Q: The site on this ASCH domain-containing protein from Pirellulales mixes charged side chains, small hydrophobic patches and exposed backbone. How does an antibody pay for stripping water from the polar groups while also covering the greasy ones?

The target sequence is MLLFKKKFLPAIRSGEKTQTIRLWKWRMMRPGQRSYIPGAGYVAILQVEPVALAALTDADAIPDGFATADALRHELSTIYGDKLAAGYQAFRVVFRVTGEAK

The starting antibody is VH: EVQLVESGAEVKKPGASVKVSCKASGYTFTDEYMHWVRQAPGQRLEWMGWIRFNYGTAKYSQKFQDRVTITRDTSASTAYMELSSLRSEDTAIYYCARAEEYLSSSLGGRLMFTLDYWGQGTLVTVSS VL: QSALTQPASVSGSPGQSITISCTGTSSDIGKLYTVSWFQQHPGKAPKLMLYDVSKRPSGVSSRFSGSKSGNTASLTISGLQAEDEADYYCSSTLGRRYAVFGGGTKLTVL

Predicted complex (target, then binder):
Amino acid sequence: MLLFKKKFLPAIRSGEKTQTIRLWKWRMMRPGQRSYIPGAGYVAILQVEPVALAALTDADAIPDGFATADALRHELSTIYGDKLAAGYQAFRVVFRVTGEAK
Amino acid sequence: EVQLVESGAEVKKPGASVKVSCKASGYTFTDEYMHWVRQAPGQRLEWMGWIRFNYGTAKYSQKFQDRVTITRDTSASTAYMELSSLRSEDTAIYYCARAEEYLSSSLGGRLMFTLDYWGQGTLVTVSS
Amino acid sequence: QSALTQPASVSGSPGQSITISCTGTSSDIGKLYTVSWFQQHPGKAPKLMLYDVSKRPSGVSSRFSGSKSGNTASLTISGLQAEDEADYYCSSTLGRRYAVFGGGTKLTVL
Repeated sequence: MLLFKKKFLPAIRSGEKTQTIRLWKWRMMRPGQRSYIPGAGYVAILQVEPVALAALTDADAIPDGFATADALRHELSTIYGDKLAAGYQAFRVVFRVTGEAK
Repeated sequence: EVQLVESGAEVKKPGASVKVSCKASGYTFTDEYMHWVRQAPGQRLEWMGWIRFNYGTAKYSQKFQDRVTITRDTSASTAYMELSSLRSEDTAIYYCARAEEYLSSSLGGRLMFTLDYWGQGTLVTVSS
Repeated sequence: QSALTQPASVSGSPGQSITISCTGTSSDIGKLYTVSWFQQHPGKAPKLMLYDVSKRPSGVSSRFSGSKSGNTASLTISGLQAEDEADYYCSSTLGRRYAVFGGGTKLTVL
């Protein structure tokens, strides 16, 4: 299950947001896995790859639903601030909505 | 086989509106995007917008956003593009095109799209 | 609105190879991310020839190849044939479900 703030759900439903950056100690999802997004429905997990936050570009930001890499990094620091200091690793999770929300 | 069949040619006066239909067949609709692209005589292709069938959400290019409305009828597998306040420079062939999503190898697995099937085009002529 | 620049025309003789360029800008809107190429014969709808820079859909000849370096993509047609005479458009997309098209290139086979 992938949880998102309500502000991201419209872009997920439209397909403008097709990825998220998650901080985990270990990979928590795999390609081919099915998951559920409350408010947006079932998704297929297409790719999960480690990524350096400093190396994020607008090519990462725009599919994540942000205008710039700086905006994306700011949101991640707001959500995950303490986990960065605790040795968590960032993963790019690429997904596609496969059905309507119930 | 995938087919996109558009409505017939139209002749309009300046200030009128036109609504072009695009009926899709030959595949099972699950969750598809339909794009609209126009081409004035001798000119380049110009993207107008898209609709996502399941949600009915549409997005428009900034140039057309004040005059274009894209809709769909899921039971008829049909998308519509309506352009209002027509001008002579709106004389063009209007195409619908299906978006095909893929994982990009060139961008390391990011989800991207291309336009793999196109309608035959609808000529809209705007003349006084 | 066109952020992608193509030459207006190119020409070649049967059997030769030709290359059509597509150059974006350094701005976020004009950057090349993924690239598609479309062929359009007069009076016909565009046909997808390449996507994701270099991938061919089923049924497209291996004479068509693509590459990208920096902010310039290239379509190369080898073994040029009369039927290749058409207009060619590049297109770039990134995650927002829209397409930006180049101005088009008329290929003449002499």

A: That takes a comparison of mutants, each against the incumbent, the best design so far. Every structure and verdict here is a computed prediction, with no laboratory measurement behind it. Numbering is sequential along each chain; antibody residues are marked heavy or light, and the others are the target's.

Q: The first mutant combines heavy T57→A and light G95→F. The threonine grazes target S14, and the glycine grazes G15, E16 and P63. What happens?

A: It scores above the start and becomes the incumbent. Heavy A57 settles against S14, while light F95 covers A59, I62 and P63. A ring plausibly suits that nonpolar patch, though either change could supply the gain.

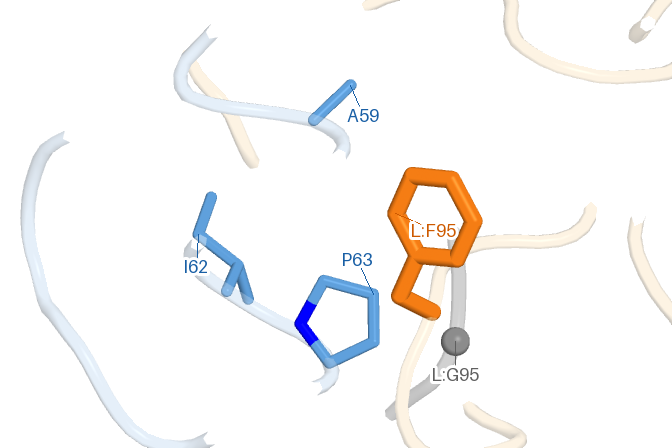
Light G95→F beside target A59, I62 and P63, with the old side chain gray, the new one orange and target residues blue. Dashes in these pictures mark polar contacts in a single prediction; the discussion ignores those that don't recur across predictions.

Q: Heavy L103 rests on target L46. What about heavy L103→D?

A: Predicted binding is far weaker, and the complex has no reliable arrangement. A carboxylate would probably lose water beside L46 with nothing to compensate.

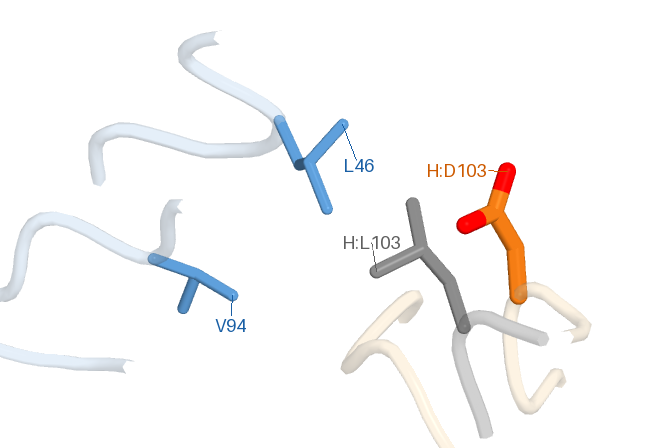
Heavy L103→D near target L46 and V94, with the mutant overlaid on the earlier pose.

Q: Heavy R52 hydrogen-bonds to the backbone of target R13 and V97 and lies against S14; light F95 covers its patch. And heavy R52→K with light F95→K?

A: The pair comes out behind in the prediction. Heavy K52 only brushes those residues, light K95 finds no lasting partner, and heavy A57 leaves S14. Lysine may be unable to replace either arginine's branched hydrogen bonding or the ring's surface.

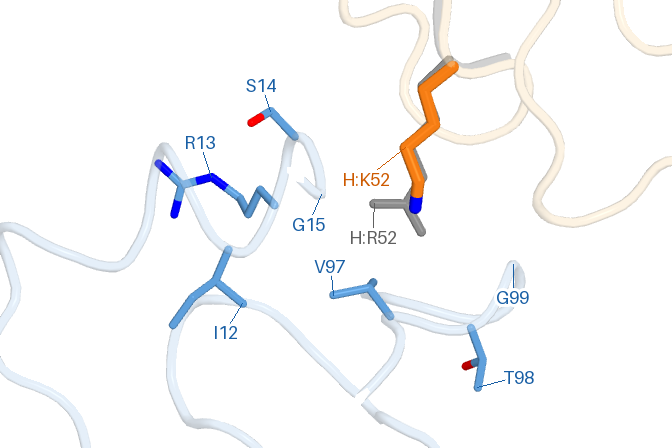
Heavy R52→K among target R13, S14 and V97.

Q: Next are heavy N54→L and light R96→M, where the old residues touch target G99 and I62 respectively.

A: The prediction is about level, so the incumbent stays. Heavy L54 spreads over V97, T98 and G99, but light M96 merely skims G15. Light L32 picks up A59 as light F95 loses it, so gains and losses may cancel.

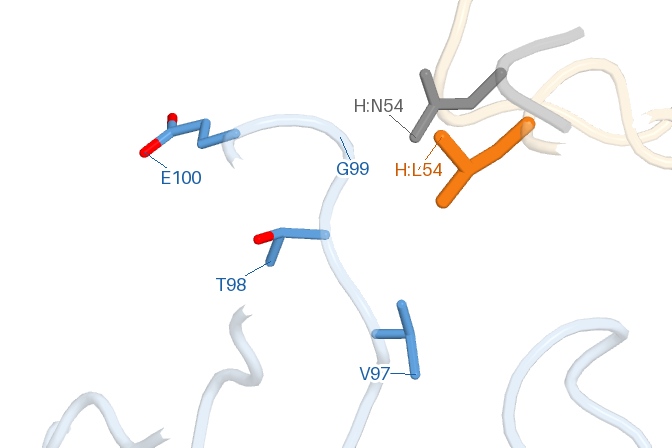
Heavy N54→L alongside target V97, T98, G99 and E100.

Q: Heavy W50 leans on target E16, and light R97 lies against G15, hydrogen-bonding to its backbone. How do heavy W50→I and light R97→G fare?

A: The modelled interface deteriorates sharply, leaving no dependable pose. Removing both large side chains probably strips support from the G15–E16 turn, but their shares cannot be separated.

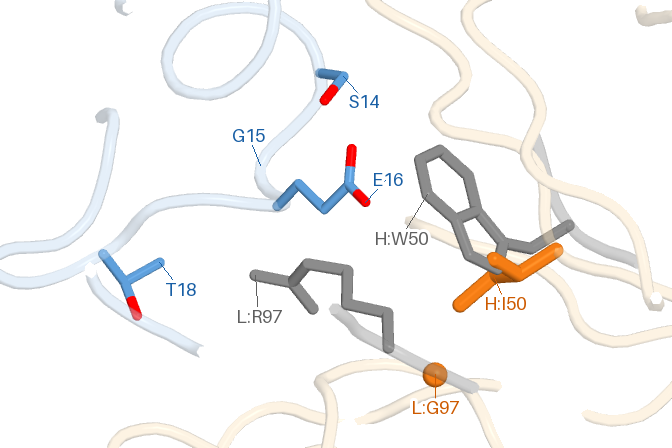
Light R97→G and heavy W50→I around target S14, G15, E16 and T18.

Q: Heavy Y33 hydrogen-bonds to the backbone of target S14. What does heavy Y33→H do?

A: It is predicted to be helpful and is kept. Histidine makes the same bond, and heavy D31 now reaches T98. Perhaps the smaller ring lets the loop sit closer.

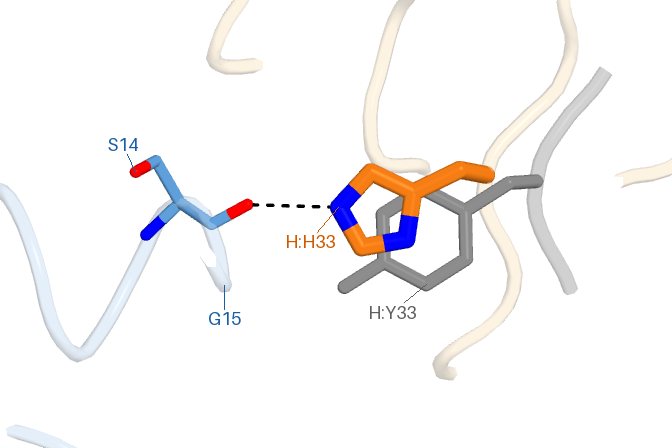
Heavy Y33→H next to target S14 and G15.

Q: Now take heavy N54→L with light Y33→L. Here the asparagine bonds to target G99's backbone and touches E100, while the tyrosine grazes A59 and I62.

A: This mutant comes out ahead in the prediction, and both changes carry forward. Heavy L54 lies on V97 and G99, and light L33 on A59 and I62. Heavy R110 engages A59 and D60, although light F95 lets go of A59 and P63. Nonpolar packing may contribute, but neither leucine is tested alone.

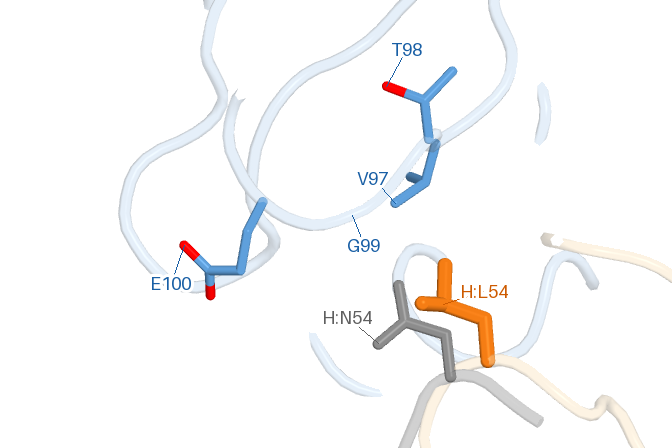
Heavy N54→L facing target V97, T98, G99 and E100.

Q: Heavy R52 still bonds to the backbone of target R13 and V97; light R96 just reaches E16. What of heavy R52→I with light R96→N?

A: It scores far below the incumbent, with no trustworthy placement. Isoleucine's side chain cannot donate hydrogen bonds, a likely cause, though the light change may add to it.

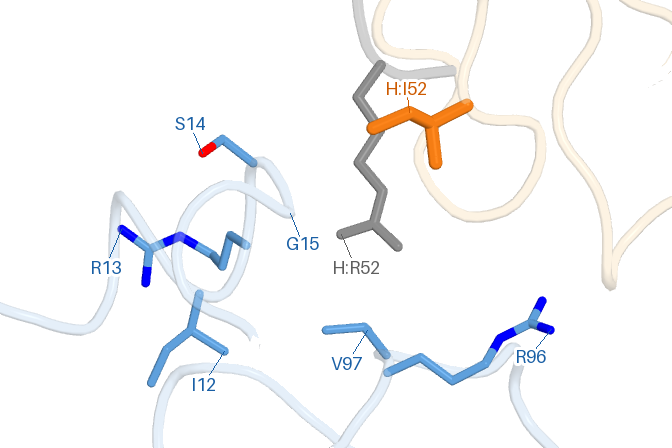
Heavy R52→I near target R13, S14 and V97.

Q: And light R96→I with light R97→H? The first arginine grazes target E16; the second rests on E16 and bonds to G15's backbone.

A: The pair is predicted to be very harmful. Light I96 scarcely meets G15, light H97 only brushes E16 and I62, and heavy R110 loses its backbone bond and packing at A59 and D60. Histidine probably lacks the reach, and losing both positive charges near E16 may also matter.

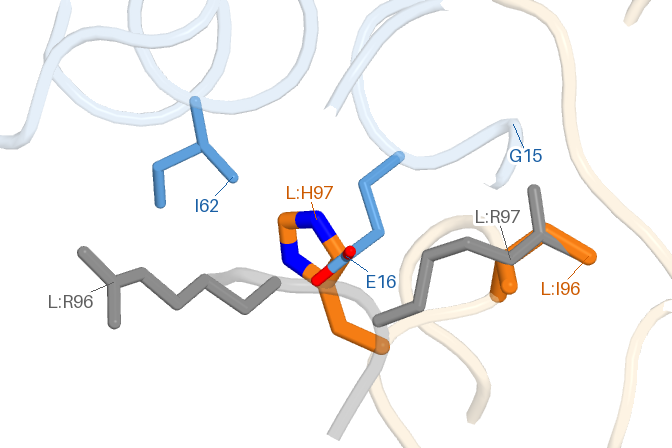
Light R97→H and light R96→I by target G15, E16 and I62.

Q: Heavy Y55 lies on target R13 and bonds to A40's backbone, and heavy L103 touches L46. What follows from heavy Y55→F plus heavy L103→N?

A: Predicted binding is weaker. Heavy F55 packs against R13 and V97 but has no hydroxyl for A40, and heavy N103 hardly reaches L46 or V94. Either loss could outweigh a new bond from heavy G108's backbone to Q47.

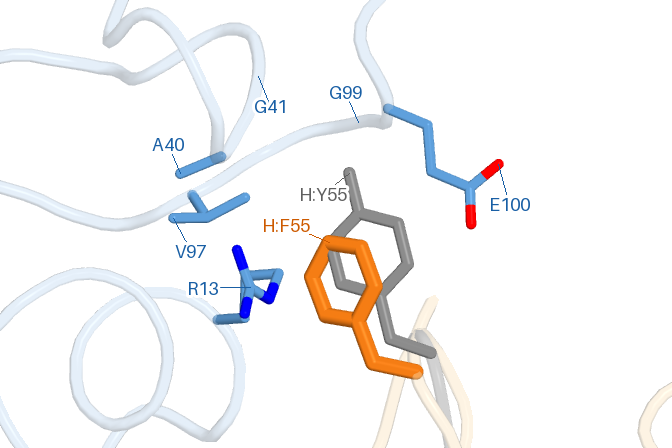
Heavy Y55→F among target R13, A40 and V97.

Q: Consider heavy R52→T and heavy E101→Q. The arginine holds the backbone of target R13 and V97, and the glutamate forms a salt bridge with target R96.

A: This mutant falls far behind in the prediction. Heavy T52 touches only S14, and heavy Q101 stays against R96 without the charge pairing. Polar anchors vanish at both positions, which likely explains the drop.

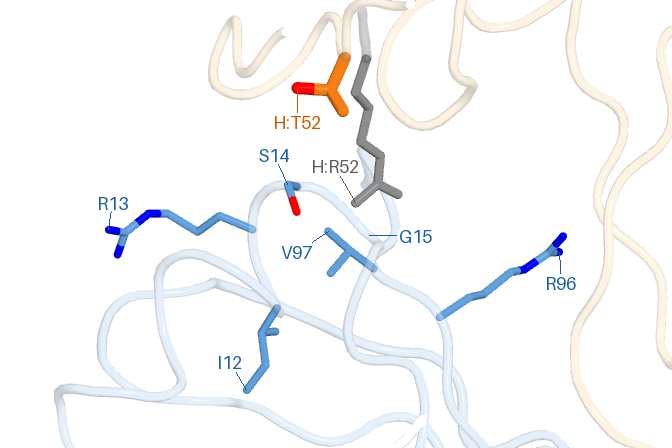
Heavy R52→T beside target R13, S14, R96 and V97.

Q: Heavy D31 sits against target T98. How does heavy D31→S compare?

A: The modelled interface improves, making this the incumbent. Serine itself only grazes V97, but heavy L54 gains E100, and heavy Y55 adds packing on A40 and a backbone bond to E100. The benefit looks indirect, perhaps from removing a negative charge near that acidic tail.

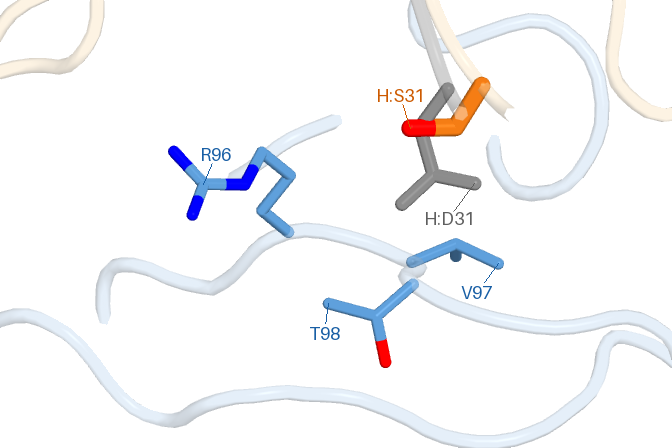
Heavy D31→S near target R96, V97 and T98.

Q: Heavy Y55 now contacts target R13, A40 and E100, with hydrogen bonds to A40, E100 and A101. What about heavy Y55→L?

A: Predicted binding is much weaker. Leucine retains only the R13 contact. Hydrophobic bulk seems insufficient where tyrosine offers both a flat ring and a hydroxyl.

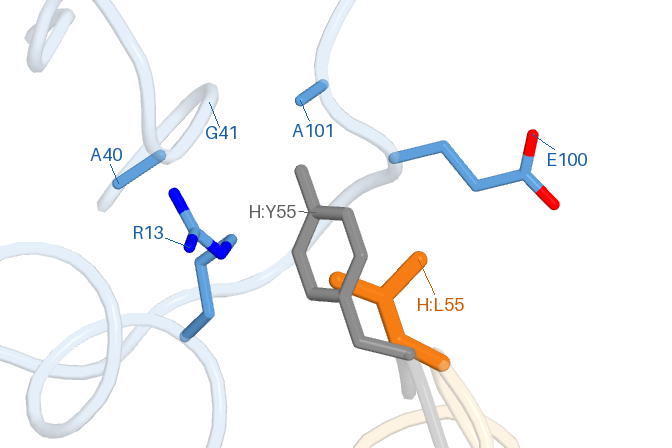
Heavy Y55→L amid target R13, A40, E100 and A101.

Q: Light L33 packs against target A59 and I62, and light R96 against E16. What comes of light L33→Y with light R96→M?

A: The mutant scores above the incumbent and replaces it. The restored tyrosine has no stable contact, and light M96 only skims G15, E16 and T18. Elsewhere, light L32 gains D58 and A59 and heavy S31 gains T98, while heavy R110 stops pressing on the like-charged R92. Those shifts may help; the changed residues' own contacts do not explain the result.

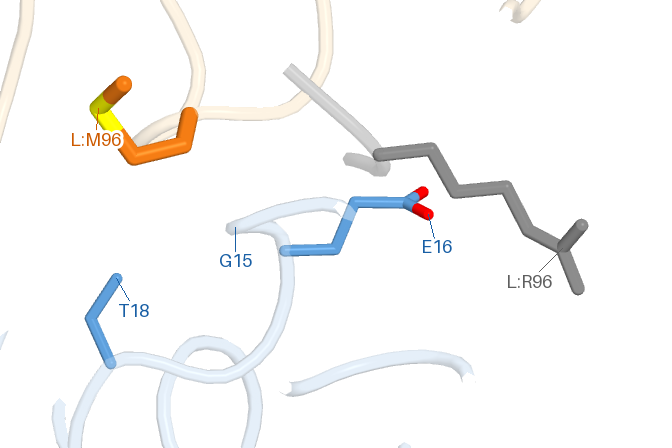
Light R96→M near target G15, E16 and T18, with the previous binder overlaid on the new pose.

Q: Heavy L107 grazes target A59, and light L94 rests on I62. What about heavy L107→G with light L94→I?

A: The modelled interface deteriorates. Neither new residue holds a contact, and heavy R110 loses A59. Glycine may loosen its loop, or isoleucine's branching may fit poorly.

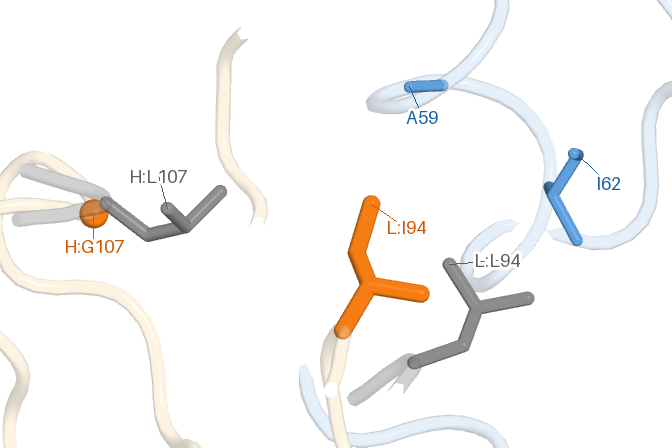
Light L94→I and heavy L107→G by target A59 and I62.

Q: Heavy L103 meets target L46, and light L32 meets D58 and A59. How do heavy L103→I and light L32→Y do?

A: They score below the incumbent. Both keep their partners, and heavy I103 adds Q47, yet light R97 loses I62 and heavy K59 no longer packs on E16. The new shapes may shift the antibody's seating.

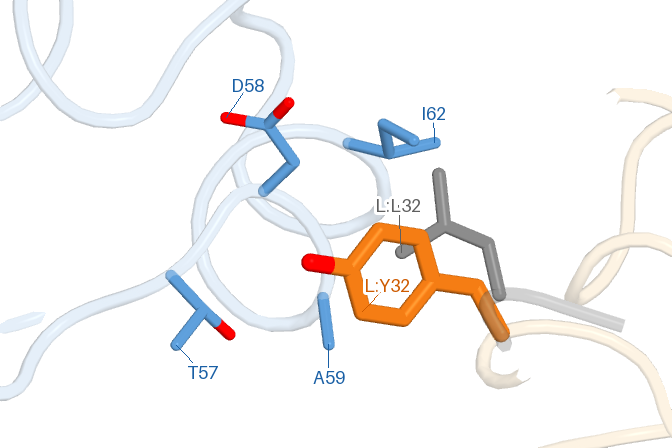
Light L32→Y against target D58 and A59.

Q: Heavy H33 bonds to target S14's backbone. Heavy R110 bonds to A59's backbone and pairs with D60, close to R92. And heavy H33→I with heavy R110→Y?

A: Together they are predicted to be harmful. Heavy Y110 covers Q19, A59, D60 and R92 and hydrogen-bonds to D60, but the salt bridge is gone. Heavy I33 has no steady partner, and heavy R52 trades its R13 bond for one to S14. Broader packing apparently cannot offset the polar losses.

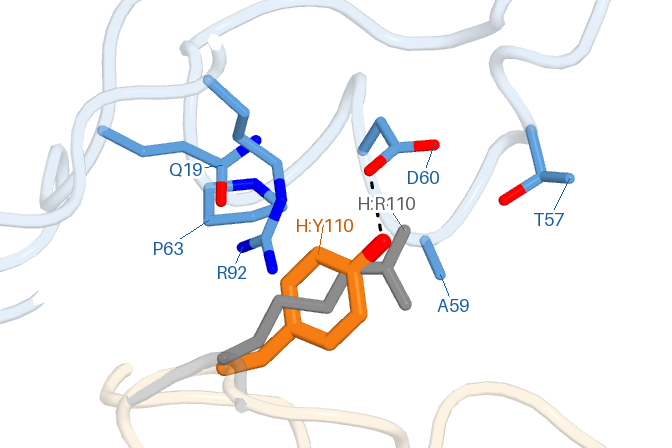
Heavy R110→Y among target Q19, A59, D60 and R92.

Q: Heavy A57 lies against target S14. What does heavy A57→P give?

A: It comes out behind in the prediction. Proline loses S14, heavy L54 loses V97, and heavy Y55 loses its backbone bond to E100. The rigid ring probably distorts their shared loop.

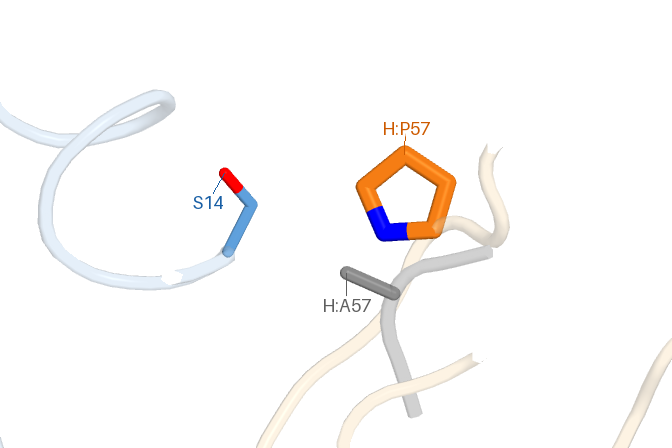
Heavy A57→P next to target S14.

Q: Which design is best overall?

A: The one carrying heavy D31→S, Y33→H, N54→L and T57→A, plus light G95→F and R96→M, with light Y33 restored. It scores far above the start, and its interface is confidently predicted.

Its sequence is VH: EVQLVESGAEVKKPGASVKVSCKASGYTFTSEHMHWVRQAPGQRLEWMGWIRFLYGAAKYSQKFQDRVTITRDTSASTAYMELSSLRSEDTAIYYCARAEEYLSSSLGGRLMFTLDYWGQGTLVTVSS VL: QSALTQPASVSGSPGQSITISCTGTSSDIGKLYTVSWFQQHPGKAPKLMLYDVSKRPSGVSSRFSGSKSGNTASLTISGLQAEDEADYYCSSTLFMRYAVFGGGTKLTVL

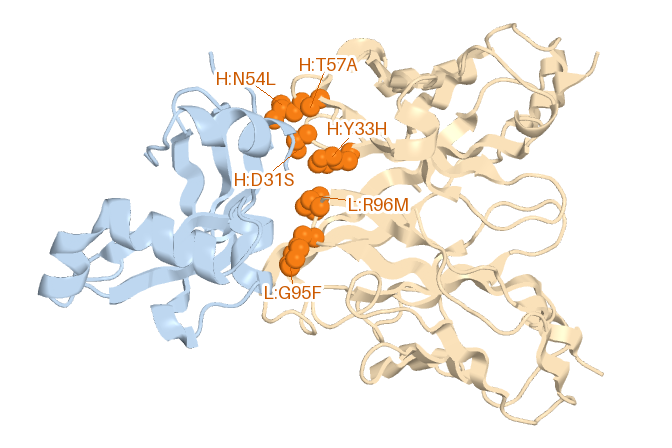
The final complex, with the target pale blue, the antibody pale orange and side chains that differ from the start as orange spheres.

Q: So what does this target want from a binder?

A: The predictions favor hydrogen-bond donors for its exposed backbone: heavy H33 for S14, heavy R52 for R13 and V97, and heavy Y55 for A40 and A101. They favor keeping opposite charges, with heavy K59 and light R97 at E16, heavy E101 at target R96, and heavy R110 at D60.

Nonpolar side chains fill in between: heavy W50 over S14 and E16, heavy L103 and L111 on L46, heavy L54 along V97 and G99, and light L32, L94 and F95 across A59, I62 and P63. Small residues suit heavy 31 and 57.

The clearest things to avoid, each tested alone, are aspartate at heavy 103, leucine at heavy 55 and proline at heavy 57. Every mutant replacing heavy R52 or light R97 also falls behind in the prediction, though always alongside another change, so the evidence for keeping those arginines is consistent but less direct.